# Side-chain swaps at the interface of an antibody and a YtkA-like protein

## The starting design

The binder was an antibody Fv, and its target was a YtkA-like domain-containing protein from Arcobacteraceae. Nothing was assayed: all structures and effects on binding were predicted by a model.

Target sequence: MKNLLRILLVSGILLSGTTSLNAKEIYLSHQTTKDYRVLVKVYDELKLGDNEFNVKILYKTKSLDGVNVNLKVYKPNGEVVEYNSNKVNDKKNYSFNVTLSEKGEYGYVITYNIMTGGVTRTSKGSFAFN

Starting design: VH: EVQLVQSGAEVKKPGSSVKVSCKASGGTFKRSVISWVRQAPGQGLEWMGGIELLDLDINYAQKFQGRVTITADESTSTAYMELSSLRSEDTAVYYCAREPSPFFDDPDYSWGQGTLVTVSS VL: NFMLTQPHSVSESPGKTVTISCTRSSGNIEDYYVYWYQQRPGSAPTTVIYRDTKRQSGVPDRFSGSIDSSSNSASLTISGLKTEDEADYYCQSADKNFPFYVFGGGTKLTVL

The predicted pose of the binder on its target:
Amino acid sequence: MKNLLRILLVSGILLSGTTSLNAKEIYLSHQTTKDYRVLVKVYDELKLGDNEFNVKILYKTKSLDGVNVNLKVYKPNGEVVEYNSNKVNDKKNYSFNVTLSEKGEYGYVITYNIMTGGVTRTSKGSFAFN
Amino acid sequence: EVQLVQSGAEVKKPGSSVKVSCKASGGTFKRSVISWVRQAPGQGLEWMGGIELLDLDINYAQKFQGRVTITADESTSTAYMELSSLRSEDTAVYYCAREPSPFFDDPDYSWGQGTLVTVSS
Amino acid sequence: NFMLTQPHSVSESPGKTVTISCTRSSGNIEDYYVYWYQQRPGSAPTTVIYRDTKRQSGVPDRFSGSIDSSSNSASLTISGLKTEDEADYYCQSADKNFPFYVFGGGTKLTVL
Repeated sequence: MKNLLRILLVSGILLSGTTSLNAKEIYLSHQTTKDYRVLVKVYDELKLGDNEFNVKILYKTKSLDGVNVNLKVYKPNGEVVEYNSNKVNDKKNYSFNVTLSEKGEYGYVITYNIMTGGVTRTSKGSFAFN
Repeated sequence: EVQLVQSGAEVKKPGSSVKVSCKASGGTFKRSVISWVRQAPGQGLEWMGGIELLDLDINYAQKFQGRVTITADESTSTAYMELSSLRSEDTAVYYCAREPSPFFDDPDYSWGQGTLVTVSS
Repeated sequence: NFMLTQPHSVSESPGKTVTISCTRSSGNIEDYYVYWYQQRPGSAPTTVIYRDTKRQSGVPDRFSGSIDSSSNSASLTISGLKTEDEADYYCQSADKNFPFYVFGGGTKLTVL
């Protein structure tokens, strides 16, 4: 039963770290701005090395494909790593292989544009890798 | 199927402006991204800018920033591109092209017939 | 600030297969959709392939698009060549700093 994530989604609260070890999908963030929703999720527990981060951009109820998506990840040591894509996988997610090189608190900023160089929209969050 | 019909050819003097129209038929104007692409004689395709019509997101290629203005009139299903301070190197065929806005799943990619703009003294 | 490099020209006989390459100079070809356009002499371009591999409505299934991450390139493959396929072909892709329409230089296909 997915009760914890529904409570957080209603409030728009940023998640700090993992909220459940029993779920196949772990949502790091759900943010809504005007008719846009941004979901950030990981399908497995975070591990040292590469982790598949899945970003879904929605307008109302529809997942958007072809949106220009930039993901900046702020490491605990202050280093910033940047990822870019405009295409989704079969699950309609922009998929990024995020390298976690150290334990600690991470930040991220998602910037998305319907057109490259057009109106910029931003979603922010954080997570802990312990 | 979306069809794009552009305004006719124009002959312009250096330093003047040109405004090319692109009228869409087929009832999907707001579901579109309309781009403007030019092609100088014997040359390849060069993107100038575009407009996403649901949210009115507009973007210009850096090369044309400050000289190009893209607008749209929903009531007539028409997009416009205006290029100012014309030079002889702006002589080209100007195309509008349609792709579906990311808000919609349609496969309708269309090009207008082109508008020749000749800049000569 | 990337380029898409295409061969200047290719030629092949009717009934044969041709492949037109499109190599990305920086960034990963797999991170952004690739589009292919056909332009017959004196005509406006038409869209052949969208989103890497999908054919536009009305495009014969002998046209196909593919992505090769190891060579950082996209390809348009035309099998069963017909004389009507004689045209210029342009690839297009995007970058975080560029609009969707960063075009390759174009490839002239001649069908002998």

Residues are numbered sequentially along each chain, without an antibody numbering scheme.

The heavy chain covered a largely hydrophobic surface, including target Tyr36, Tyr59, Leu64, Ile114 and Met115. The light chain faced a more polar region around target Asp65, Asn84, Asn86 and Lys87. Each round altered the working design, meaning the best variant so far, and was judged against it.

## Round 1: heavy-chain Asp55 to Ala, light-chain Asp95 to Ser

Heavy-chain Asp55, in CDR-H2, made a hydrogen bond to target Tyr36 and a salt bridge with Arg121. Light-chain Asp95, in CDR-L3, only grazed target Thr116. Together the swaps were predicted to favor complex formation, and both were kept.

Ala55 had no steady partner, and Ser95 still only brushed Thr116. However, light-chain Tyr101 gained a hydrogen bond to the Thr116 backbone, and light-chain Asp31 settled against target Asn84. Removing the carboxylates may have lowered the cost of shedding water, though neither swap could be credited alone.

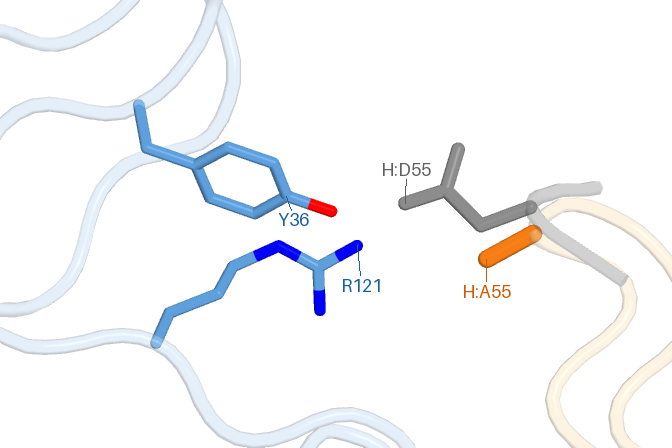
Heavy-chain Asp55 to Ala near target Tyr36 and Arg121, with the old side chain gray, the new one orange and target residues blue. In every panel, a dashed line is a polar contact in that particular model; the description keeps to bonds found in a majority of the models.

## Round 2: heavy-chain Gly50 to Ala, light-chain Arg51 to Glu

Heavy-chain Gly50, in CDR-H2, scarcely reached target Met115, while light-chain Arg51, in CDR-L2, formed a salt bridge with target Asp65. After the swaps, the binder was predicted to hold on far more loosely than the working design.

No reliable binding arrangement emerged. Repulsion between Glu51 and Asp65 was a likely cause, although the added methyl group of Ala50 may have contributed.

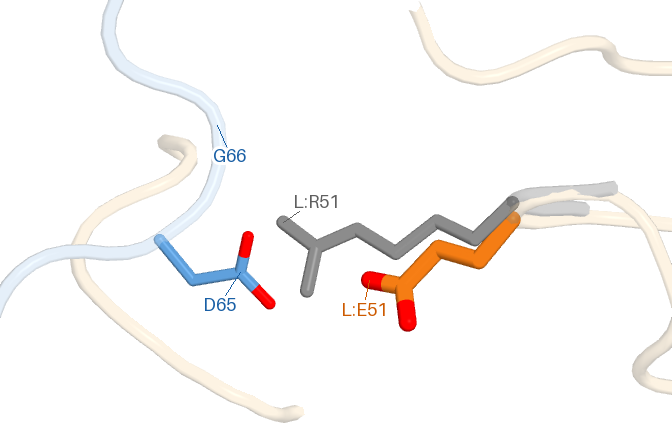
Light-chain Arg51 to Glu, overlaid on the earlier pose beside target Asp65 and Gly66.

## Round 3: heavy-chain Glu52 to Asp

Glu52, in CDR-H2, rested against target Ile114. The variant complex was computed to be much less tight than that of the working design.

The model could not place the binder with confidence. Since Asp retained the charge but was one methylene shorter, reach probably mattered here.

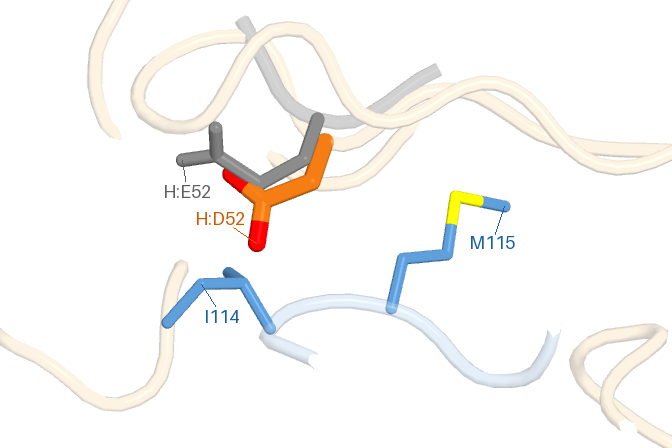
Heavy-chain Glu52 to Asp, overlaid on the earlier pose beside target Ile114 and Met115.

## Round 4: heavy-chain Glu52 to Val and Asp57 to Ile

Within CDR-H2, Glu52 touched target Ile114 and Asp57 touched target Val119. In the model, these swaps strongly disfavored complex formation.

The binding geometry was uncertain. Hydrophobic replacements might seem suited to such neighbors, but Val, like Asp before it, may have been too short at position 52. The effect of Ile57 could not be separated.

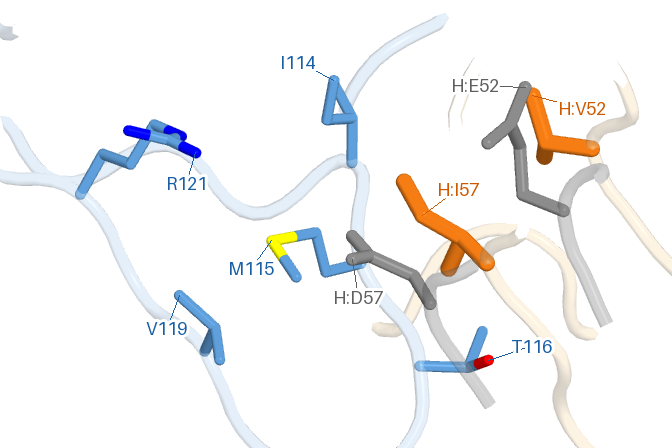
Heavy-chain Glu52 to Val and Asp57 to Ile near target Ile114, Met115, Thr116, Val119 and Arg121.

## Round 5: light-chain Asp52 to Thr

Asp52, in CDR-L2, formed a salt bridge with target Lys87. With Thr in its place, the binder's predicted hold was far looser.

No dependable pose was found. Thr could offer a hydrogen bond but no negative charge, suggesting that the ion pair was important.

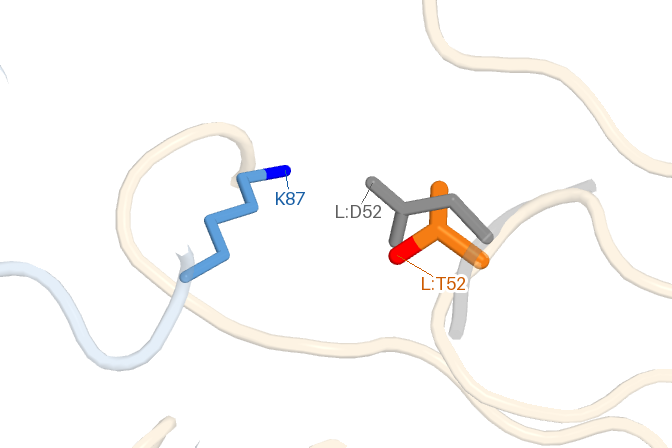
Light-chain Asp52 to Thr, superimposed on the earlier pose beside target Lys87.

## Round 6: heavy-chain Phe103 to Trp

Phe103, in CDR-H3, nestled among target Tyr36, Tyr59, Leu64 and Ile114. The Trp variant was predicted to bind less tightly than the working design.

The binder adopted a different pose, with Trp103 against target Arg37, Leu39, Lys56 and Leu58 and its backbone hydrogen-bonded to Lys56. The larger indole probably fitted the original pocket poorly.

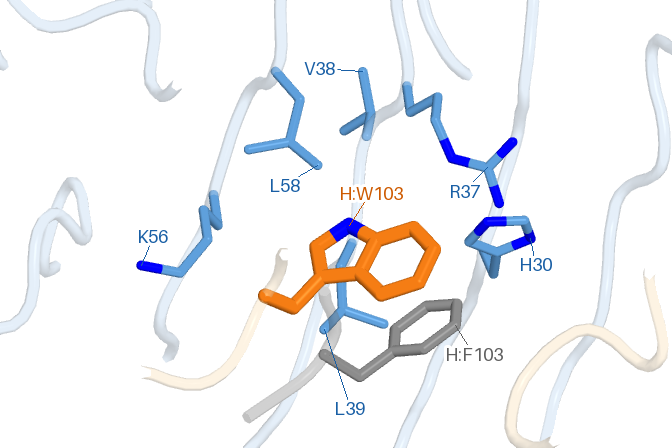
Heavy-chain Phe103 to Trp near target Arg37, Leu39, Lys56 and Leu58, with the old binder overlaid on the new pose.

## Round 7: light-chain Arg51 to Glu and Tyr101 to Leu

Arg51 paired with target Asp65, while Tyr101, in CDR-L3, lay against target Thr116 and hydrogen-bonded to its backbone. The swaps were computed to make complex formation much less favorable.

The model settled on no convincing complex. Charge reversal was again a suspect, but it was never tested alone, and Leu also lacked the tyrosine's hydroxyl.

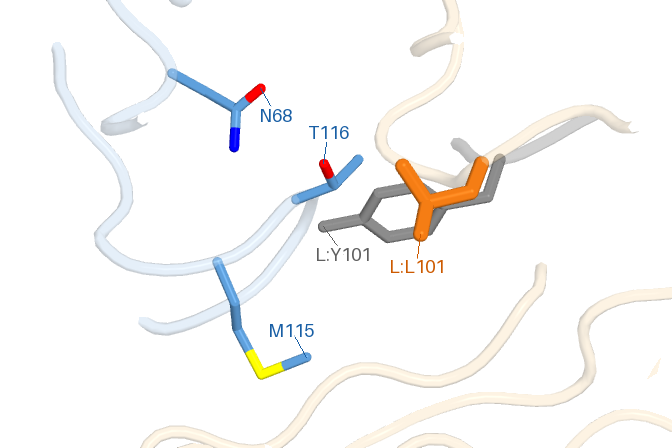
Light-chain Tyr101 to Leu near target Asn68, Met115 and Thr116.

## Round 8: heavy-chain Phe103 to Tyr, light-chain Glu30 to Asp

Heavy-chain Phe103 occupied the pocket beside target Tyr36, and light-chain Glu30, in CDR-L1, hydrogen-bonded through its backbone to target Lys87. After these swaps, the binder was predicted to hold on more tightly, and both entered the working design.

Tyr103 preserved the ring's packing and added a hydrogen bond to Tyr36, while Asp30 retained the backbone bond. Light-chain Arg51 gained packing against target Asp65, and heavy-chain Pro102 lost touch with target Val67. The new hydroxyl was a plausible source of the gain, though it was not tested separately.

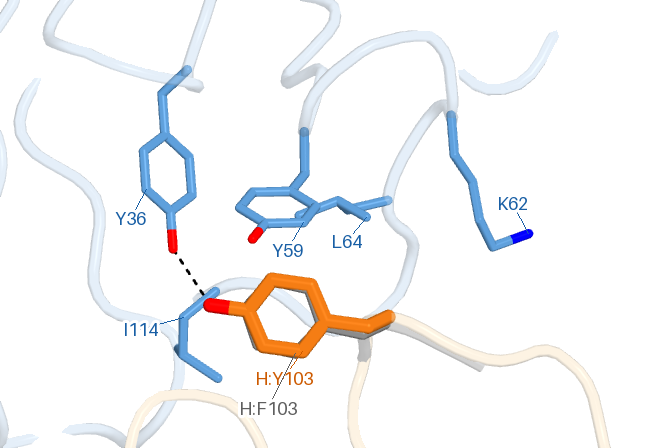
Heavy-chain Phe103 to Tyr among target Tyr36, Tyr59, Lys62, Leu64 and Ile114.

## Round 9: heavy-chain Ile58 to Leu, light-chain Tyr32 to Arg

Heavy-chain Ile58, in CDR-H2, skimmed target Gly118. Light-chain Tyr32, in CDR-L1, lay across target Asn84 and Asn86. The variant was modelled as binding far less tightly.

Its placement remained unresolved. A flexible, charged Arg may have been a poor substitute for a flat ring against these amides, although Leu58 could have shared the blame.

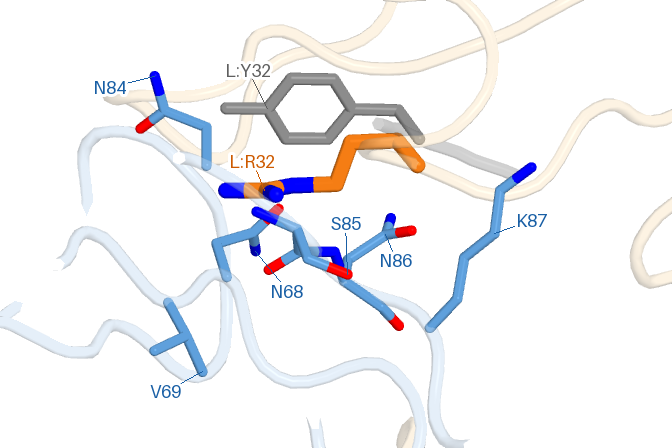
Light-chain Tyr32 to Arg, overlaid on the earlier pose near target Asn68, Asn84, Asn86 and Lys87.

## Round 10: heavy-chain Pro102 to Leu, light-chain Ser95 to Asp

Heavy-chain Pro102, in CDR-H3, touched target Ile114, and the backbone of light-chain Ser95 by now hydrogen-bonded to target Thr116. The pair was predicted to strongly disfavor complex formation.

Leu102 reached target Gly66 and Val67 as well as Ile114, and light-chain Arg51 gained a hydrogen bond to the target Asp65 backbone. Yet Asp95 lost the bond to Thr116. Packing also disappeared between heavy-chain Glu52 and Ile114, light-chain Lys96 and target Asn70, and light-chain Tyr101 and Thr116. A loosened loop or the restored charge may have unsettled the wider interface.

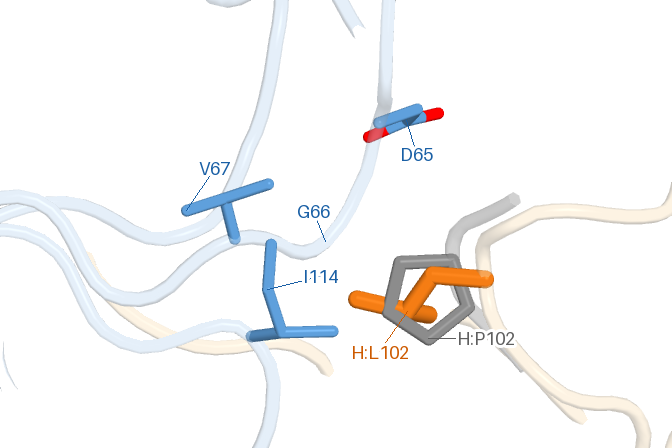
Heavy-chain Pro102 to Leu near target Asp65, Gly66, Val67 and Ile114.

## Round 11: light-chain Tyr33 to Ile and Phe100 to Lys

Tyr33, in CDR-L1, pressed against target Asp65, Asn86 and Lys87, hydrogen-bonding to Asp65 and, through its backbone, to Asn86. Phe100, in CDR-L3, covered target Thr116 and Gly117. After the swaps, the computed grip was far weaker.

No trustworthy pose resulted. The loss of either aromatic surface could have been responsible.

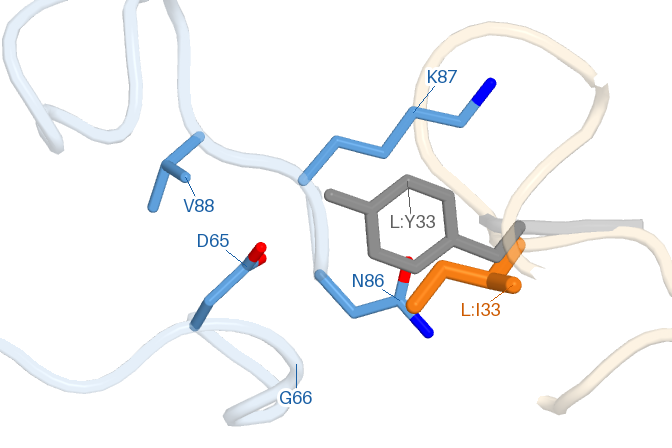
Light-chain Tyr33 to Ile, superimposed on the earlier pose near target Asp65, Asn86 and Lys87.

## Round 12: heavy-chain Pro102 to Ile, light-chain Asp31 to Gln

Heavy-chain Pro102 contacted target Ile114. Light-chain Asp31, in CDR-L1, touched target Asn84 and shared a backbone-to-backbone hydrogen bond with Asn86. This variant was predicted to bind much less tightly.

The model gave no clear docking geometry. Together with round 10, this suggested that proline's rigidity supported CDR-H3, but a second swap clouded each comparison.

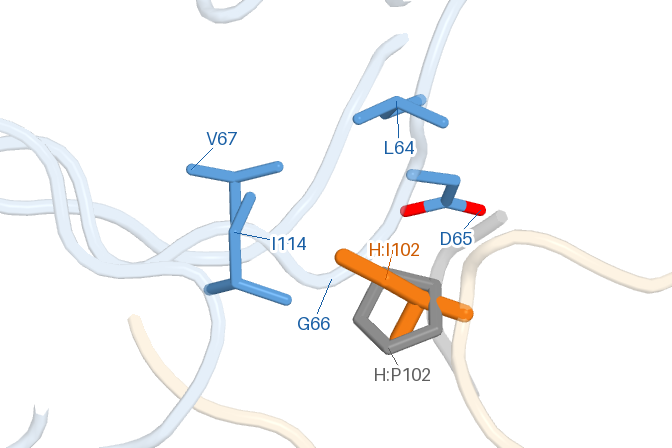
Heavy-chain Pro102 to Ile near target Leu64, Asp65, Gly66, Val67 and Ile114.

## Round 13: light-chain Tyr33 to Ile

Tyr33, which bridged target Asp65, Asn86 and Lys87, was now replaced alone. The swap was computed to strongly disfavor complex formation.

Again the binder could not be placed reliably, so Ile33 was damaging even without Lys100. The likely reason was the loss of both ring packing and the hydrogen bond to Asp65.

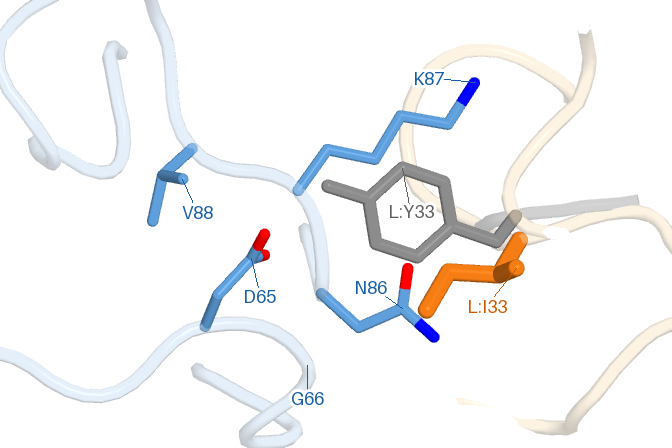
Light-chain Tyr33 to Ile, overlaid on the earlier pose beside target Asp65, Gly66, Asn86, Lys87 and Val88.

## Round 14: light-chain Tyr33 to Trp

The same tyrosine, between target Asp65 and Lys87, was exchanged for a larger aromatic residue. The binder was predicted to hold on far more loosely.

The pose changed, leaving Trp33 against target Thr61 and Lys62 with a hydrogen bond to the Thr61 backbone. Aromatic character alone was apparently insufficient, and the site seemed to require tyrosine's size and hydroxyl.

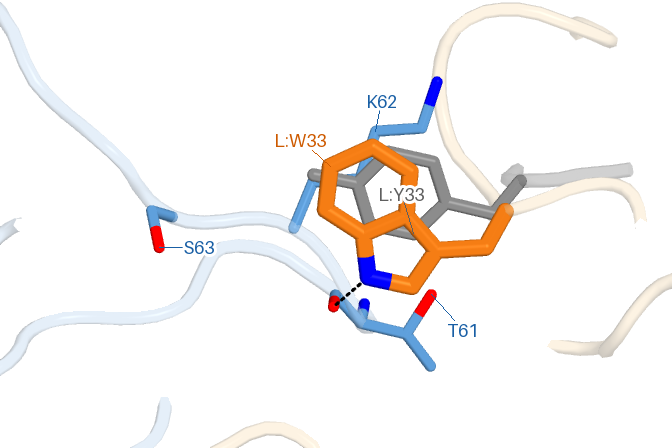
Light-chain Tyr33 to Trp near target Thr61, Lys62 and Ser63, with the old binder overlaid on the new pose.

## Round 15: heavy-chain Val33 to Leu

Val33, in CDR-H1, leaned on target Met115. The Leu variant was predicted to bind more tightly and became the working design.

Leu33 kept the Met115 contact, and heavy-chain Pro102 gained one with target Gly66. The longer hydrophobic side chain probably fitted more snugly against the flexible methionine.

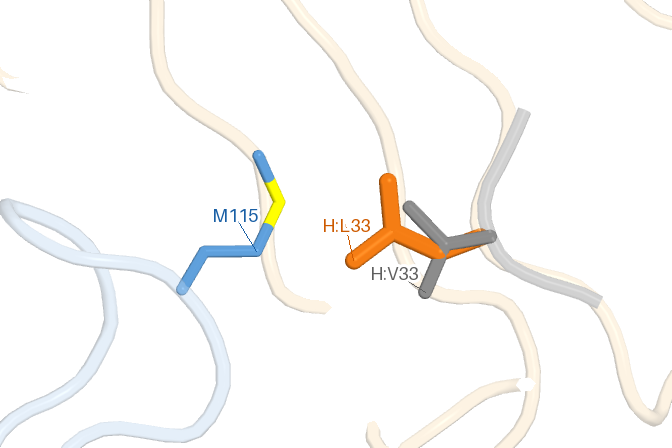
Heavy-chain Val33 to Leu beside target Met115.

## Round 16: light-chain Tyr33 to Arg and Tyr101 to Thr

Tyr33 hydrogen-bonded to target Asp65, and Tyr101 to the backbone of target Thr116. The swaps were predicted to make complex formation far less favorable.

No credible arrangement emerged. Arg might have paired with Asp65, but it lacked the ring and may have been repelled by target Lys87. Thr101 was perhaps too short to reach Thr116.

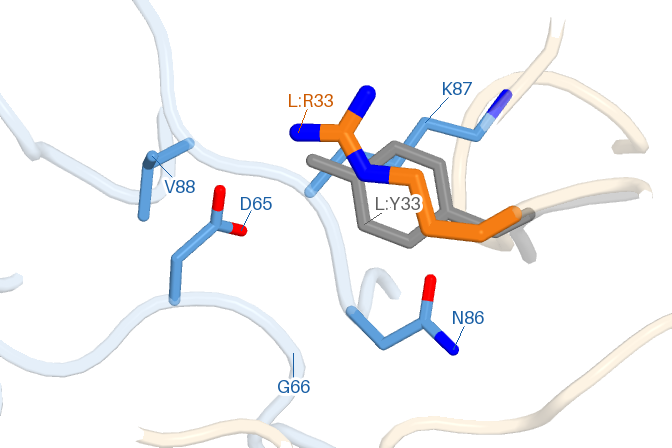
Light-chain Tyr33 to Arg, superimposed on the earlier pose near target Asp65, Asn86 and Lys87.

## The final design

The round 15 variant ranked highest, with a confidently modelled interface and far better predicted binding than the start. It carried heavy-chain Val33 to Leu, Asp55 to Ala and Phe103 to Tyr, together with light-chain Glu30 to Asp and Asp95 to Ser.

Final sequence: VH: EVQLVQSGAEVKKPGSSVKVSCKASGGTFKRSLISWVRQAPGQGLEWMGGIELLALDINYAQKFQGRVTITADESTSTAYMELSSLRSEDTAVYYCAREPSPYFDDPDYSWGQGTLVTVSS VL: NFMLTQPHSVSESPGKTVTISCTRSSGNIDDYYVYWYQQRPGSAPTTVIYRDTKRQSGVPDRFSGSIDSSSNSASLTISGLKTEDEADYYCQSASKNFPFYVFGGGTKLTVL

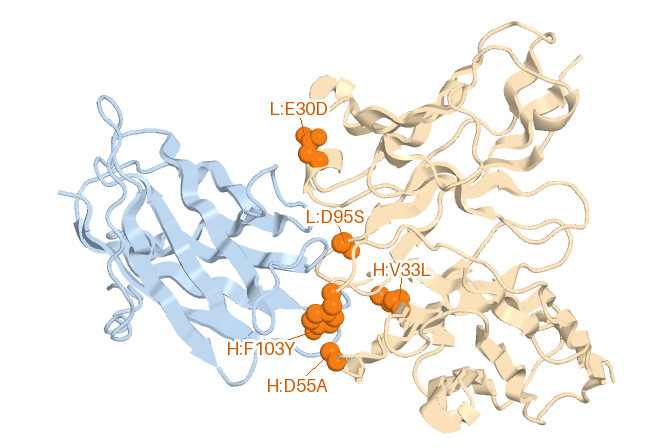
The final complex, with the target pale blue, the binder pale orange and side chains that differ from the start as orange spheres.

## What this target wants from a binder

On the hydrophobic surface, the predictions favored closely sized heavy-chain residues: Leu33 against target Met115, Glu52 reaching target Ile114, and Tyr103 filling the pocket while hydrogen-bonding to target Tyr36. On the polar surface, they favored light-chain Tyr33 spanning target Asp65, Asn86 and Lys87, and an acidic light-chain Asp52 opposite Lys87.

As with Tyr103, support for several other choices came only from paired swaps. These pointed to a rigid heavy-chain Pro102, a basic light-chain Arg51, aromatic rings at light-chain positions 32, 100 and 101, and small neutral residues at heavy-chain 55 and light-chain 95.

The predictions argued against breaking the CDR-L2 salt bridges, shortening heavy-chain Glu52, replacing light-chain Tyr33, or enlarging heavy-chain 103 to Trp. They favored modest changes that preserved the pose and refined its fit.